# Fitting a nanobody to a helical surface of a DUF2383 protein

A surface that mixes hydrocarbon side chains with acids and amides poses a chemical problem: a binder must cover the nonpolar groups without leaving the polar ones cut off from both water and hydrogen-bond partners. The target here, a DUF2383 domain-containing protein from Gammaproteobacteria, presented such a surface, formed mostly by helices.

Target sequence: MSETMENIVEKLNDLIEMDYDAISAYQAAIERLENPEYRDQLNVFMQDHENHIAVLSQIVCQEGGAPPEKGDLKKILTNGGVHIAQLAGDDGILKAMQLNEVMTNNLYEENVEEAFPEPVNSILQDHLADERRHKEWLETTLHHLHEPH

Starting nanobody: EVQLVESGGGLVQPGGSLRLSCAASRFTVSDALMYWVRQAPGKGLEWVSEIAAITGITKYPDSVKGRFTISRDNAKNTLYLQMNSLRPEDTAVYYCAANEIIYSRKILTIPDYRGQGTLVTVSS

Computed backbone of the complex, before any changes:
């Protein structure tokens, strides 16, 4: 029980940091993308990450922790994520965003597997569903860009 | 419906001790942030202790830290406040309160549930 109690705050804080890192990546991508439809869609996805941070930060506070106020870009890069600011071309930028979303998906999946007490587990499942939608849109959009015609 | 019922208040001399109880019905005390607030005569509400739902982490303001202890007995579905080294300024109506873990909410300043209170008077 003590181990589980410490674990939940630490794990939610890791998710918050990753959501902050996701927002930074989305912001960089939006600034560099040429296609306005891609920019609009990524802005919607970025808002999802903002909402995730708000909800998780509230839970962390209720559970006696202190939520982080910024991300840790090194975690994304160390785990195979890609720094958007070094890229050009919408194709390459979207590919980098897809790779970053794989990492976000993986971390949310790990936390759903922890089966935290309700309503936390249901909240994490809802957030994971958002992340899966982000990943699927990126995959589909990249597939269409590479499709012969 | 959800009820929180405080008991254990009374008259005590300075330096004395009391234990307050909060019995919950139709509500499980381990599912929420449980806390105590007090209202001294002519004053506003003051938060005096809390215990987290999942982690069980407890917190206290400086005014009561080291003298008050919050605890819960999940088997009895009851929250407690052990008050030691009581002072005249601890005189107040004490309320048990709860906030469920937030799903879609942003604000923790209003309790989801609060009891009717129990009076503690610390006087010579």
């Amino acid at each position: 029980m003590s181990e589980t109690m410490e674990n939940i705050v630490e794990k939610l804080n890791d998710l918050i940091e990753m959501d902050y890192d996701a927002i930074s990546a989305y912001q960089a991508a939006i600034e560099r993308l040429e296609n306005p439809e891609y920019r609009d869609q990524l802005n919607v996805f970025m808002q999802d990450h903002e909402n995730h941070i708000a909800v998780l930060s509230q839970i962390v506070c209720q559970e006696g922790g202190a939520p982080p106020e910024k991300g840790d870009l090194k975690k994304i890069l160390t785990n195979g994520g890609v720094h958007i600011a070094q890229l050009a071309g919408d194709d390459g930028i979207l590919k980098a965003m897809q790779l970053n979303e794989v990492m976000t998906n993986n971390l949310y999946e790990e936390n759903v597997e922890e089966a935290f007490p309700e309503p936390v587990n249901s909240i994490l499942q809802d957030h994971l569903a958002d992340e899966r939608r982000h990943k699927e849109w990126l995959e589909t959009t990249l597939h269409h860009l590479h499709e012969p015609h | 419906e959800v009820q929180l019922v405080e008991s254990g208040g009374g008259l005590v001399q300075p330096g004395g001790s009391l234990r307050l109880s909060c019995a919950a019905s139709r509500f499980t005390v381990s599912d929420a942030l449980m806390y105590w607030v007090r209202q001294a005569p002519g004053k506003g509400l003051e938060w005096v202790s809390e215990i987290a739902a999942i982690t069980g982490i407890t917190k206290y303001p400086d005014s009561v830290k080291g003298r008050f202890t919050i605890s819960r007995d999940n088997a009895k579905n009851t929250l407690y406040l052990q008050m030691n080294s009581l002072r005249p300024e601890d005189t107040a109506v004490y309320y048990c309160a709860a906030n469920e873990i937030i799903y879609s909410r942003k604000i923790l300043t209003i309790p989801d549930y609060r009891g009717q209170g129990t009076l503690v008077t610390v006087s010579s």

Residues are numbered sequentially along each chain, not by an antibody scheme. Each step mutated the working design, the best one so far, and was compared with it. All structures and effects were computed, and none was measured experimentally.

## Step 1: S104T + K106R

In the binder's CDR3 loop, Ser104 had no lasting target contact, while Lys106 made a backbone hydrogen bond to target Gln58. With threonine and arginine substituted, the variant ranked about level, and the working design was unchanged.

Thr104 found no partner, and Arg106 only grazed Gln58. Binder Tyr103 lost its contacts with target Ile123 and Asp126, and binder Leu108 parted from target Gln62. The contacts did not explain why these losses cost so little.

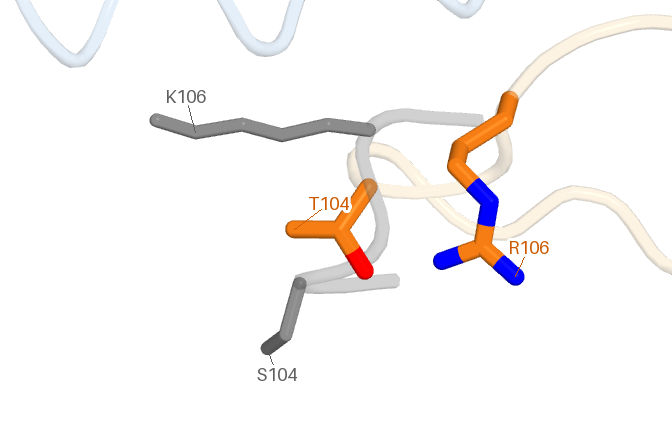
S104T and K106R with the old binder laid onto the new pose, old side chains in gray and new in orange; target residues, blue in other close-ups, are too distant to be drawn. Here and below, any dashes link polar atoms that lie close in one sampled model; the text goes by what most predictions agree on, which may be fewer bonds.

## Step 2: N99P + L108I

Binder Asn99 lay at the edge of contact with target Gln62, and Leu108, also in CDR3, rested against target Gln58 and Gln62. The variant came out behind in the prediction and was dropped.

It could not be placed reliably on the target. Proline restricts the backbone and isoleucine branches close to it, so either might have disturbed the loop's shape.

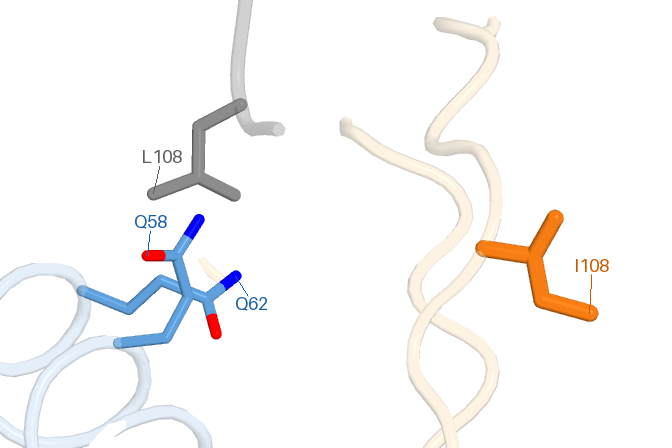
L108I, with the variant laid onto the earlier pose beside target Gln58 and Gln62.

## Step 3: A53N + G56Y

In CDR2, the backbone of Ala53 was hydrogen-bonded to target Glu63, whereas Gly56 had no consistent partner. This pair of mutations was expected to hurt and was not kept.

The modelled pose was too uncertain to interpret. Glycine permits turns that other residues adopt poorly, so tyrosine may have strained the loop, although asparagine could also have been responsible.

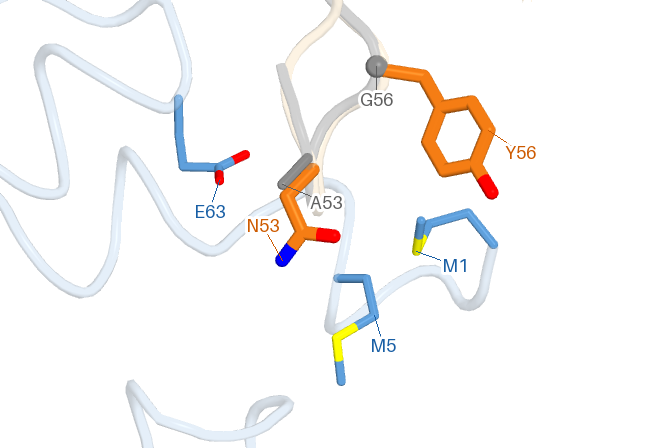
A53N and G56Y with target Met1, Met5 and Glu63.

## Step 4: A52S + P111V

Ala52 in CDR2 sat against target Glu63, and Pro111 in CDR3 made no stable contact. The variant ranked higher and became the working design.

Ser52 stayed against Glu63 and added a hydrogen bond to the backbone of target Gln62. Val111 remained out of contact, but CDR3 rearranged its interactions. Binder Asn99 hydrogen-bonded to Gln62, Ile101 traded target Pro119 for Gln62, and Tyr103 reached target Ser122. Backbone hydrogen bonds from binder Glu100 and Lys106 were lost. The gain could have come from the new hydroxyl or from a loop freed of proline.

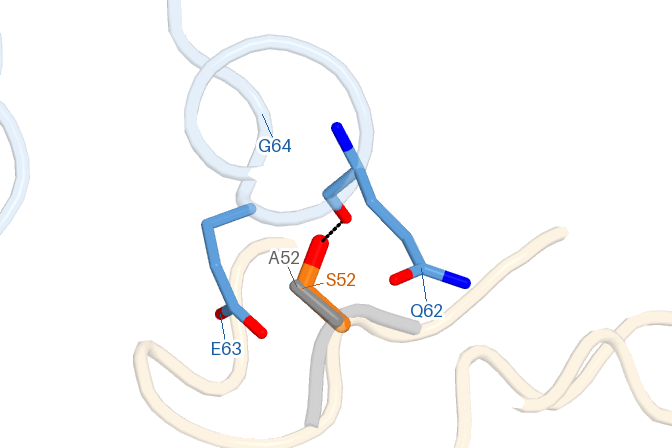
A52S with target Gln62, Glu63 and Gly64.

## Step 5: A53W + I57T

Ala53 and Ile57 of CDR2 now only brushed target Glu63. Their replacement by tryptophan and threonine ranked lower and was discarded.

Trp53 lay against target Gln62 and made a backbone hydrogen bond to Glu63, while Thr57 had no lasting contact. Binder Ser52 gained a bond to Glu63, but both it and Thr55 lost bonds to the target's backbone. The bulky indole may have shifted its neighbors out of alignment.

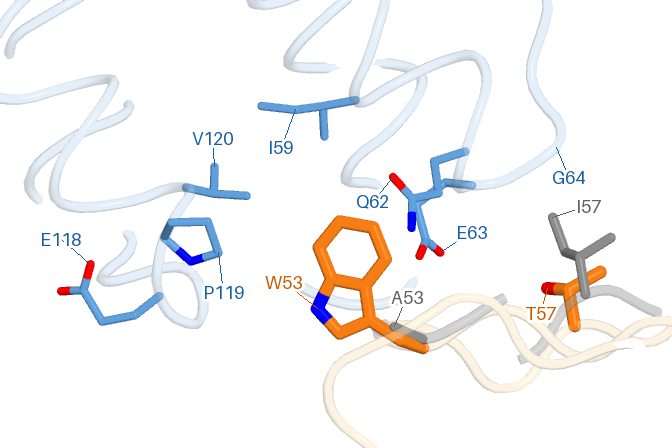
A53W and I57T with target residues including Gln62, Glu63, Gly64 and Pro119.

## Step 6: N99K + K106R

In CDR3, Asn99 was hydrogen-bonded to target Gln62 through both backbone and side chain, and Lys106 now rested on target Asp126. The variant came out ahead in the prediction, and both mutations were carried forward.

Lys99 kept the backbone bond and lay against Gln62. Arg106 formed salt bridges with target Asp126 and Asp130, acids one helical turn apart that a broad guanidinium group can span. K106R had made no such bridges in step 1, so its value probably depended on the loop's position. Its contribution could not be separated from that of N99K.

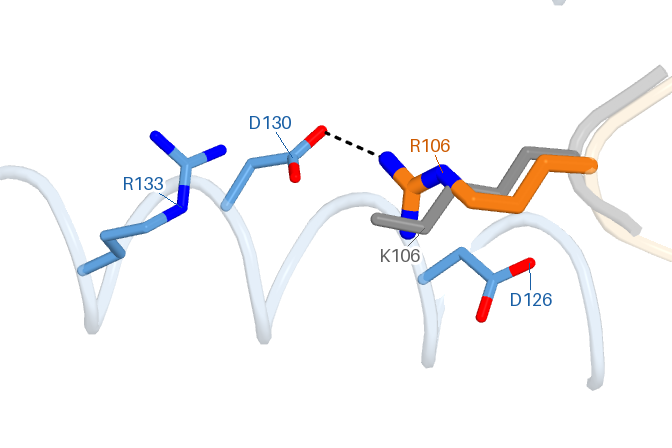
K106R with target Asp126, Asp130 and Arg133.

## Step 7: S52A + Y103W

Binder Ser52 touched target Glu63 and bonded to the backbone of Gln62. In CDR3, Tyr103 covered target Ser122, Ile123 and Asp126, hydrogen-bonding to the last. The mutations were expected to help, and the variant became the working design.

Trp103 preserved the tyrosine's contacts and extended to target Val55. An indole offers more nonpolar surface while still donating a hydrogen bond, a plausible source of the gain, though it was not tested alone. The restored Ala52 gave up the bond to Gln62, which evidently was dispensable here, and binder Arg106 lost its salt bridge to Asp126.

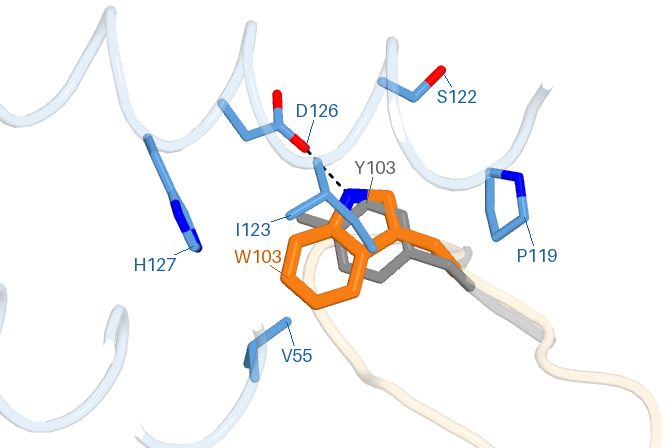
Y103W with target residues including Val55, Ser122, Ile123 and Asp126.

## Step 8: A53K + T55K

In CDR2, Ala53 made only marginal contact with target Glu63, but Thr55 nestled against it, hydrogen-bonding to both its backbone and its side chain. With lysine at both positions, the variant ranked far lower and was rejected.

Lys53 bonded to Glu63 and to the backbone of target Glu118. Lys55 reached target Glu6 and Ile8 but held Glu63 only through its own backbone. Binder Ile57, Ile101 and Ile110 lost contacts with target Gly64, Pro119 and Gln58, respectively. Positive charge near an acid apparently could not replace a well-placed hydroxyl.

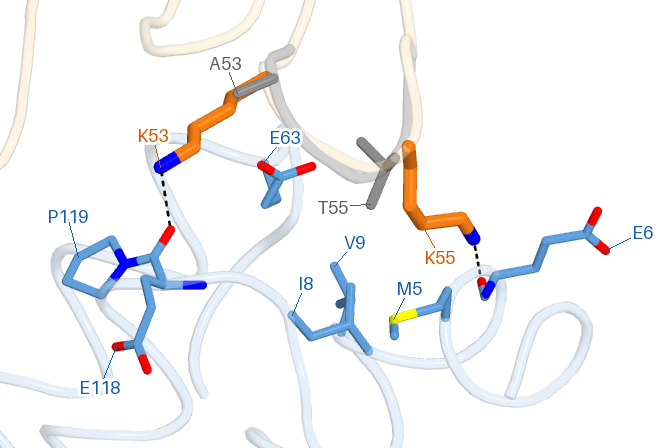
T55K and A53K with target residues including Glu6, Ile8, Glu63 and Glu118.

## Step 9: I57Q + L108Y

Ile57 in CDR2 leaned on target Gly64, and Leu108 in CDR3 on target Gln58. The variant came out far behind in the prediction and was set aside.

The nanobody adopted a different pose, with Gln57 out of steady contact and Tyr108 against target Pro67 and Glu69, bonding to the proline's backbone. These new contacts probably reflected a poorer fit at the original site.

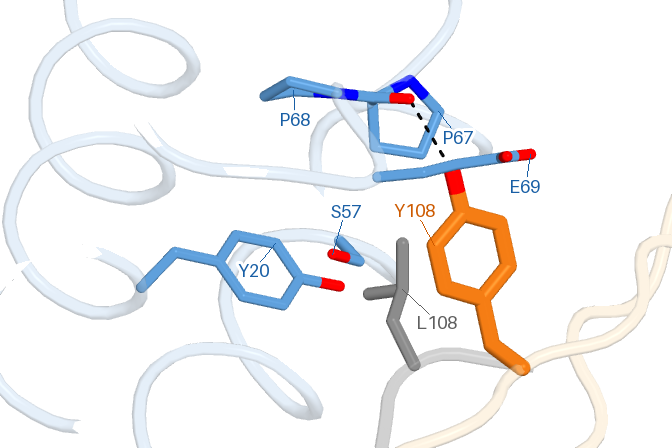
L108Y with the old binder laid onto the new pose, near target Tyr20, Ser57, Pro67, Pro68 and Glu69.

## Step 10: L33I + I54V

Leu33 in CDR1 touched target Gln62. Ile54 in CDR2 sat among target Met5, Ile8, Glu63 and Pro117, with a backbone hydrogen bond to Glu63. The substitutions were expected to hurt greatly and were not retained.

No dependable pose emerged. Valine may have underfilled a largely nonpolar patch, or the altered branching at binder position 33 may have fitted poorly.

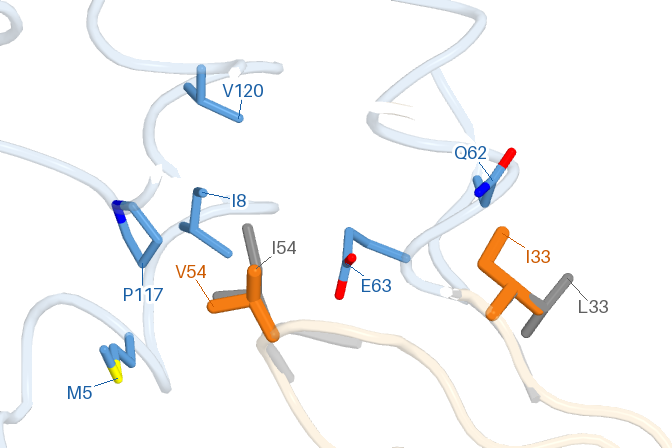
I54V and L33I, with the variant laid onto the earlier pose near target residues including Met5, Ile8, Gln62 and Pro117.

## Step 11: A53S + L108Y

Binder Ala53 skimmed target Glu63, and binder Leu108 lay against target Gln58. The variant ranked lower, leaving the working design in place.

Ser53 remained as peripheral as alanine, while Tyr108 kept Gln58 and added target Val55. The contacts offered no clear reason for the decline.

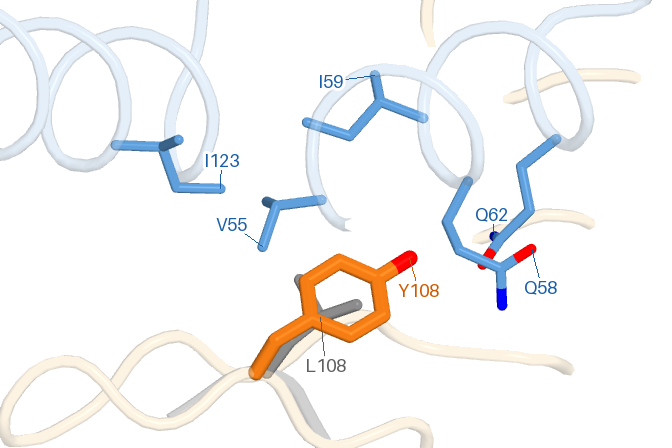
L108Y with target Val55, Gln58, Ile59, Gln62 and Ile123.

## Step 12: I54M + R106L

Binder Ile54 occupied the patch around target Met5, Ile8 and Pro117. Binder Arg106 rested on target Asp126, bonded to its backbone and formed a salt bridge with Asp130. The variant fell far behind in the prediction and was dropped.

Met54 exchanged Met5 for target Val120, and binder Ala53 regained its backbone bond to target Glu63. Leu106 still touched Asp126 but lost the polar interactions. Leaving the acids without a positive partner was a likely cost, and flexible methionine may have added to it.

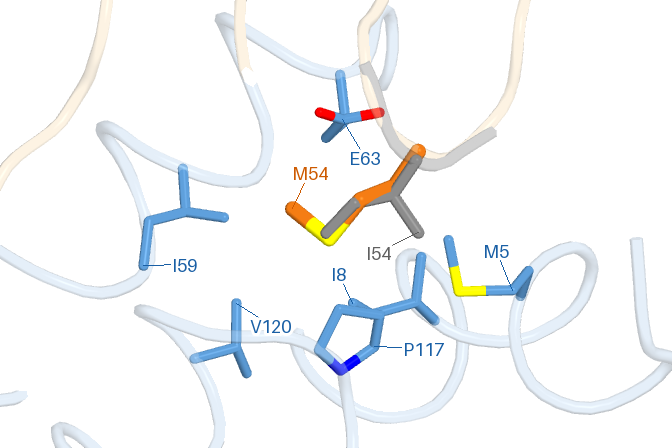
I54M with target residues including Met5, Ile8, Glu63, Pro117 and Val120.

## Step 13: K99L + L108I

In CDR3, the backbone of Lys99 bonded to target Gln62, and Leu108 met target Gln58. The variant ranked far lower and was not kept.

Leu99 scarcely reached Gln62, and Ile108 only grazed target Val55. Binder Leu33 and Arg106 also lost their packing against target Gln62 and Asp126, respectively, suggesting that the disturbance spread beyond the mutated positions.

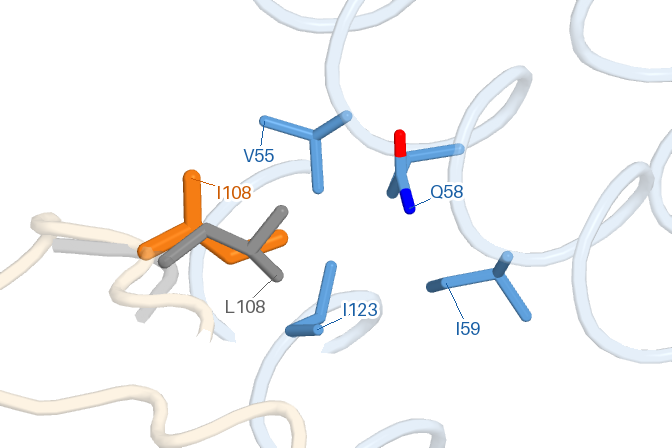
L108I with target Val55, Gln58, Ile59 and Ile123.

## Step 14: T55Q + K99A

Binder Thr55 supplied the hydrogen-bond network around target Glu63, and binder Lys99 the backbone bond to target Gln62. Mutating them was expected to hurt severely, and the working design stood.

In an altered pose, Gln55 lay against target Met5 and Ile8, retaining only its backbone bond to Glu63, while Ala99 brushed target Cys61. Like lysine, glutamine was probably too long to reproduce threonine's geometry, although K99A may have contributed.

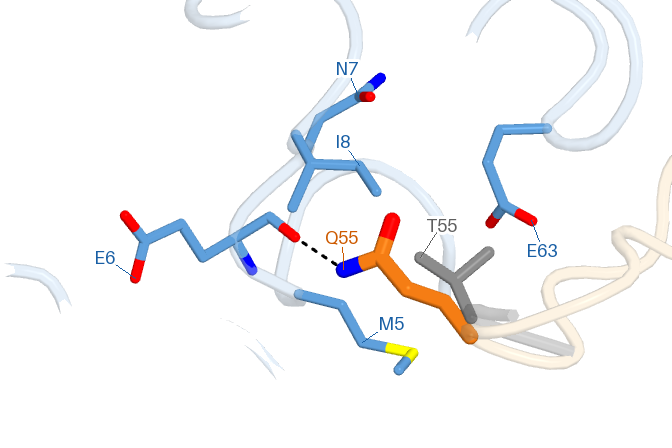
T55Q with the old binder laid onto the new pose, near target Met5, Glu6, Asn7, Ile8 and Glu63.

## Step 15: R106K + L108W

In CDR3, Arg106 engaged target Asp126 and Asp130, and Leu108 rested on target Gln58. The variant came out far behind in the prediction and was discarded.

The pose changed, with Lys106 forming a salt bridge to target Glu50 and Trp108 lying on target Pro67 and Glu69. The resemblance to step 9 suggested that a large ring at position 108 could encourage displacement, though tyrosine had stayed beside Gln58 in step 11. Losing arginine may also have mattered.

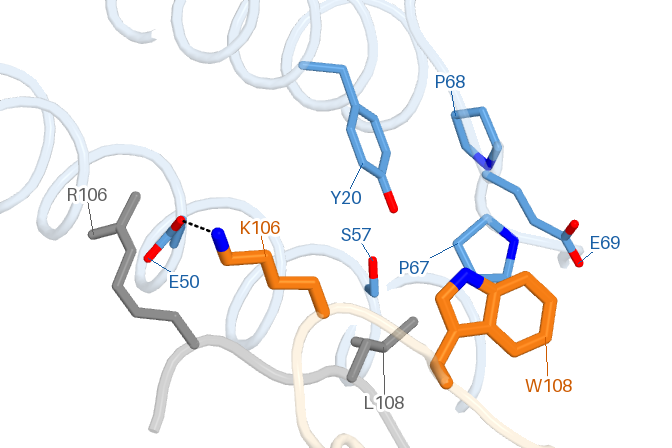
L108W and R106K with the old binder laid onto the new pose, near target residues including Glu50, Pro67 and Glu69.

## The resulting design: N99K + Y103W + K106R + P111V

The best design was that of step 7. It ranked far higher than the starting nanobody, and its interface was predicted with confidence.

Final sequence: EVQLVESGGGLVQPGGSLRLSCAASRFTVSDALMYWVRQAPGKGLEWVSEIAAITGITKYPDSVKGRFTISRDNAKNTLYLQMNSLRPEDTAVYYCAAKEIIWSRRILTIVDYRGQGTLVTVSS

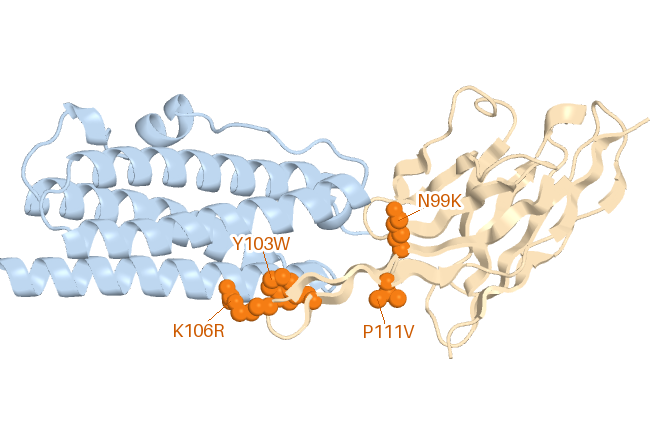
The final complex, with the target in pale blue, the binder in pale orange and side chains that differ from the start as orange spheres.

In CDR2, the predictions favored isoleucine at position 54 against target Met5, Ile8 and Pro117, and threonine's short hydroxyl-bearing side chain at 55 for target Glu63. In CDR3, they favored a large aromatic hydrogen-bond donor at 103, spanning target Val55, Ile123 and Asp126, and arginine at 106 beside target Asp126 and Asp130. Binder Leu33, Lys99 and Ile101 surrounded target Gln62, while binder Leu108 and Ile110 covered target Gln58.

The predictions disfavored variants that enlarged binder Ala53, lengthened Thr55, made Ile57 polar, placed a nonpolar residue at 99, or replaced Ile54, Arg106 or Leu108, even conservatively. Because every mutation was tested with a partner, these preferences for individual positions remained inferences.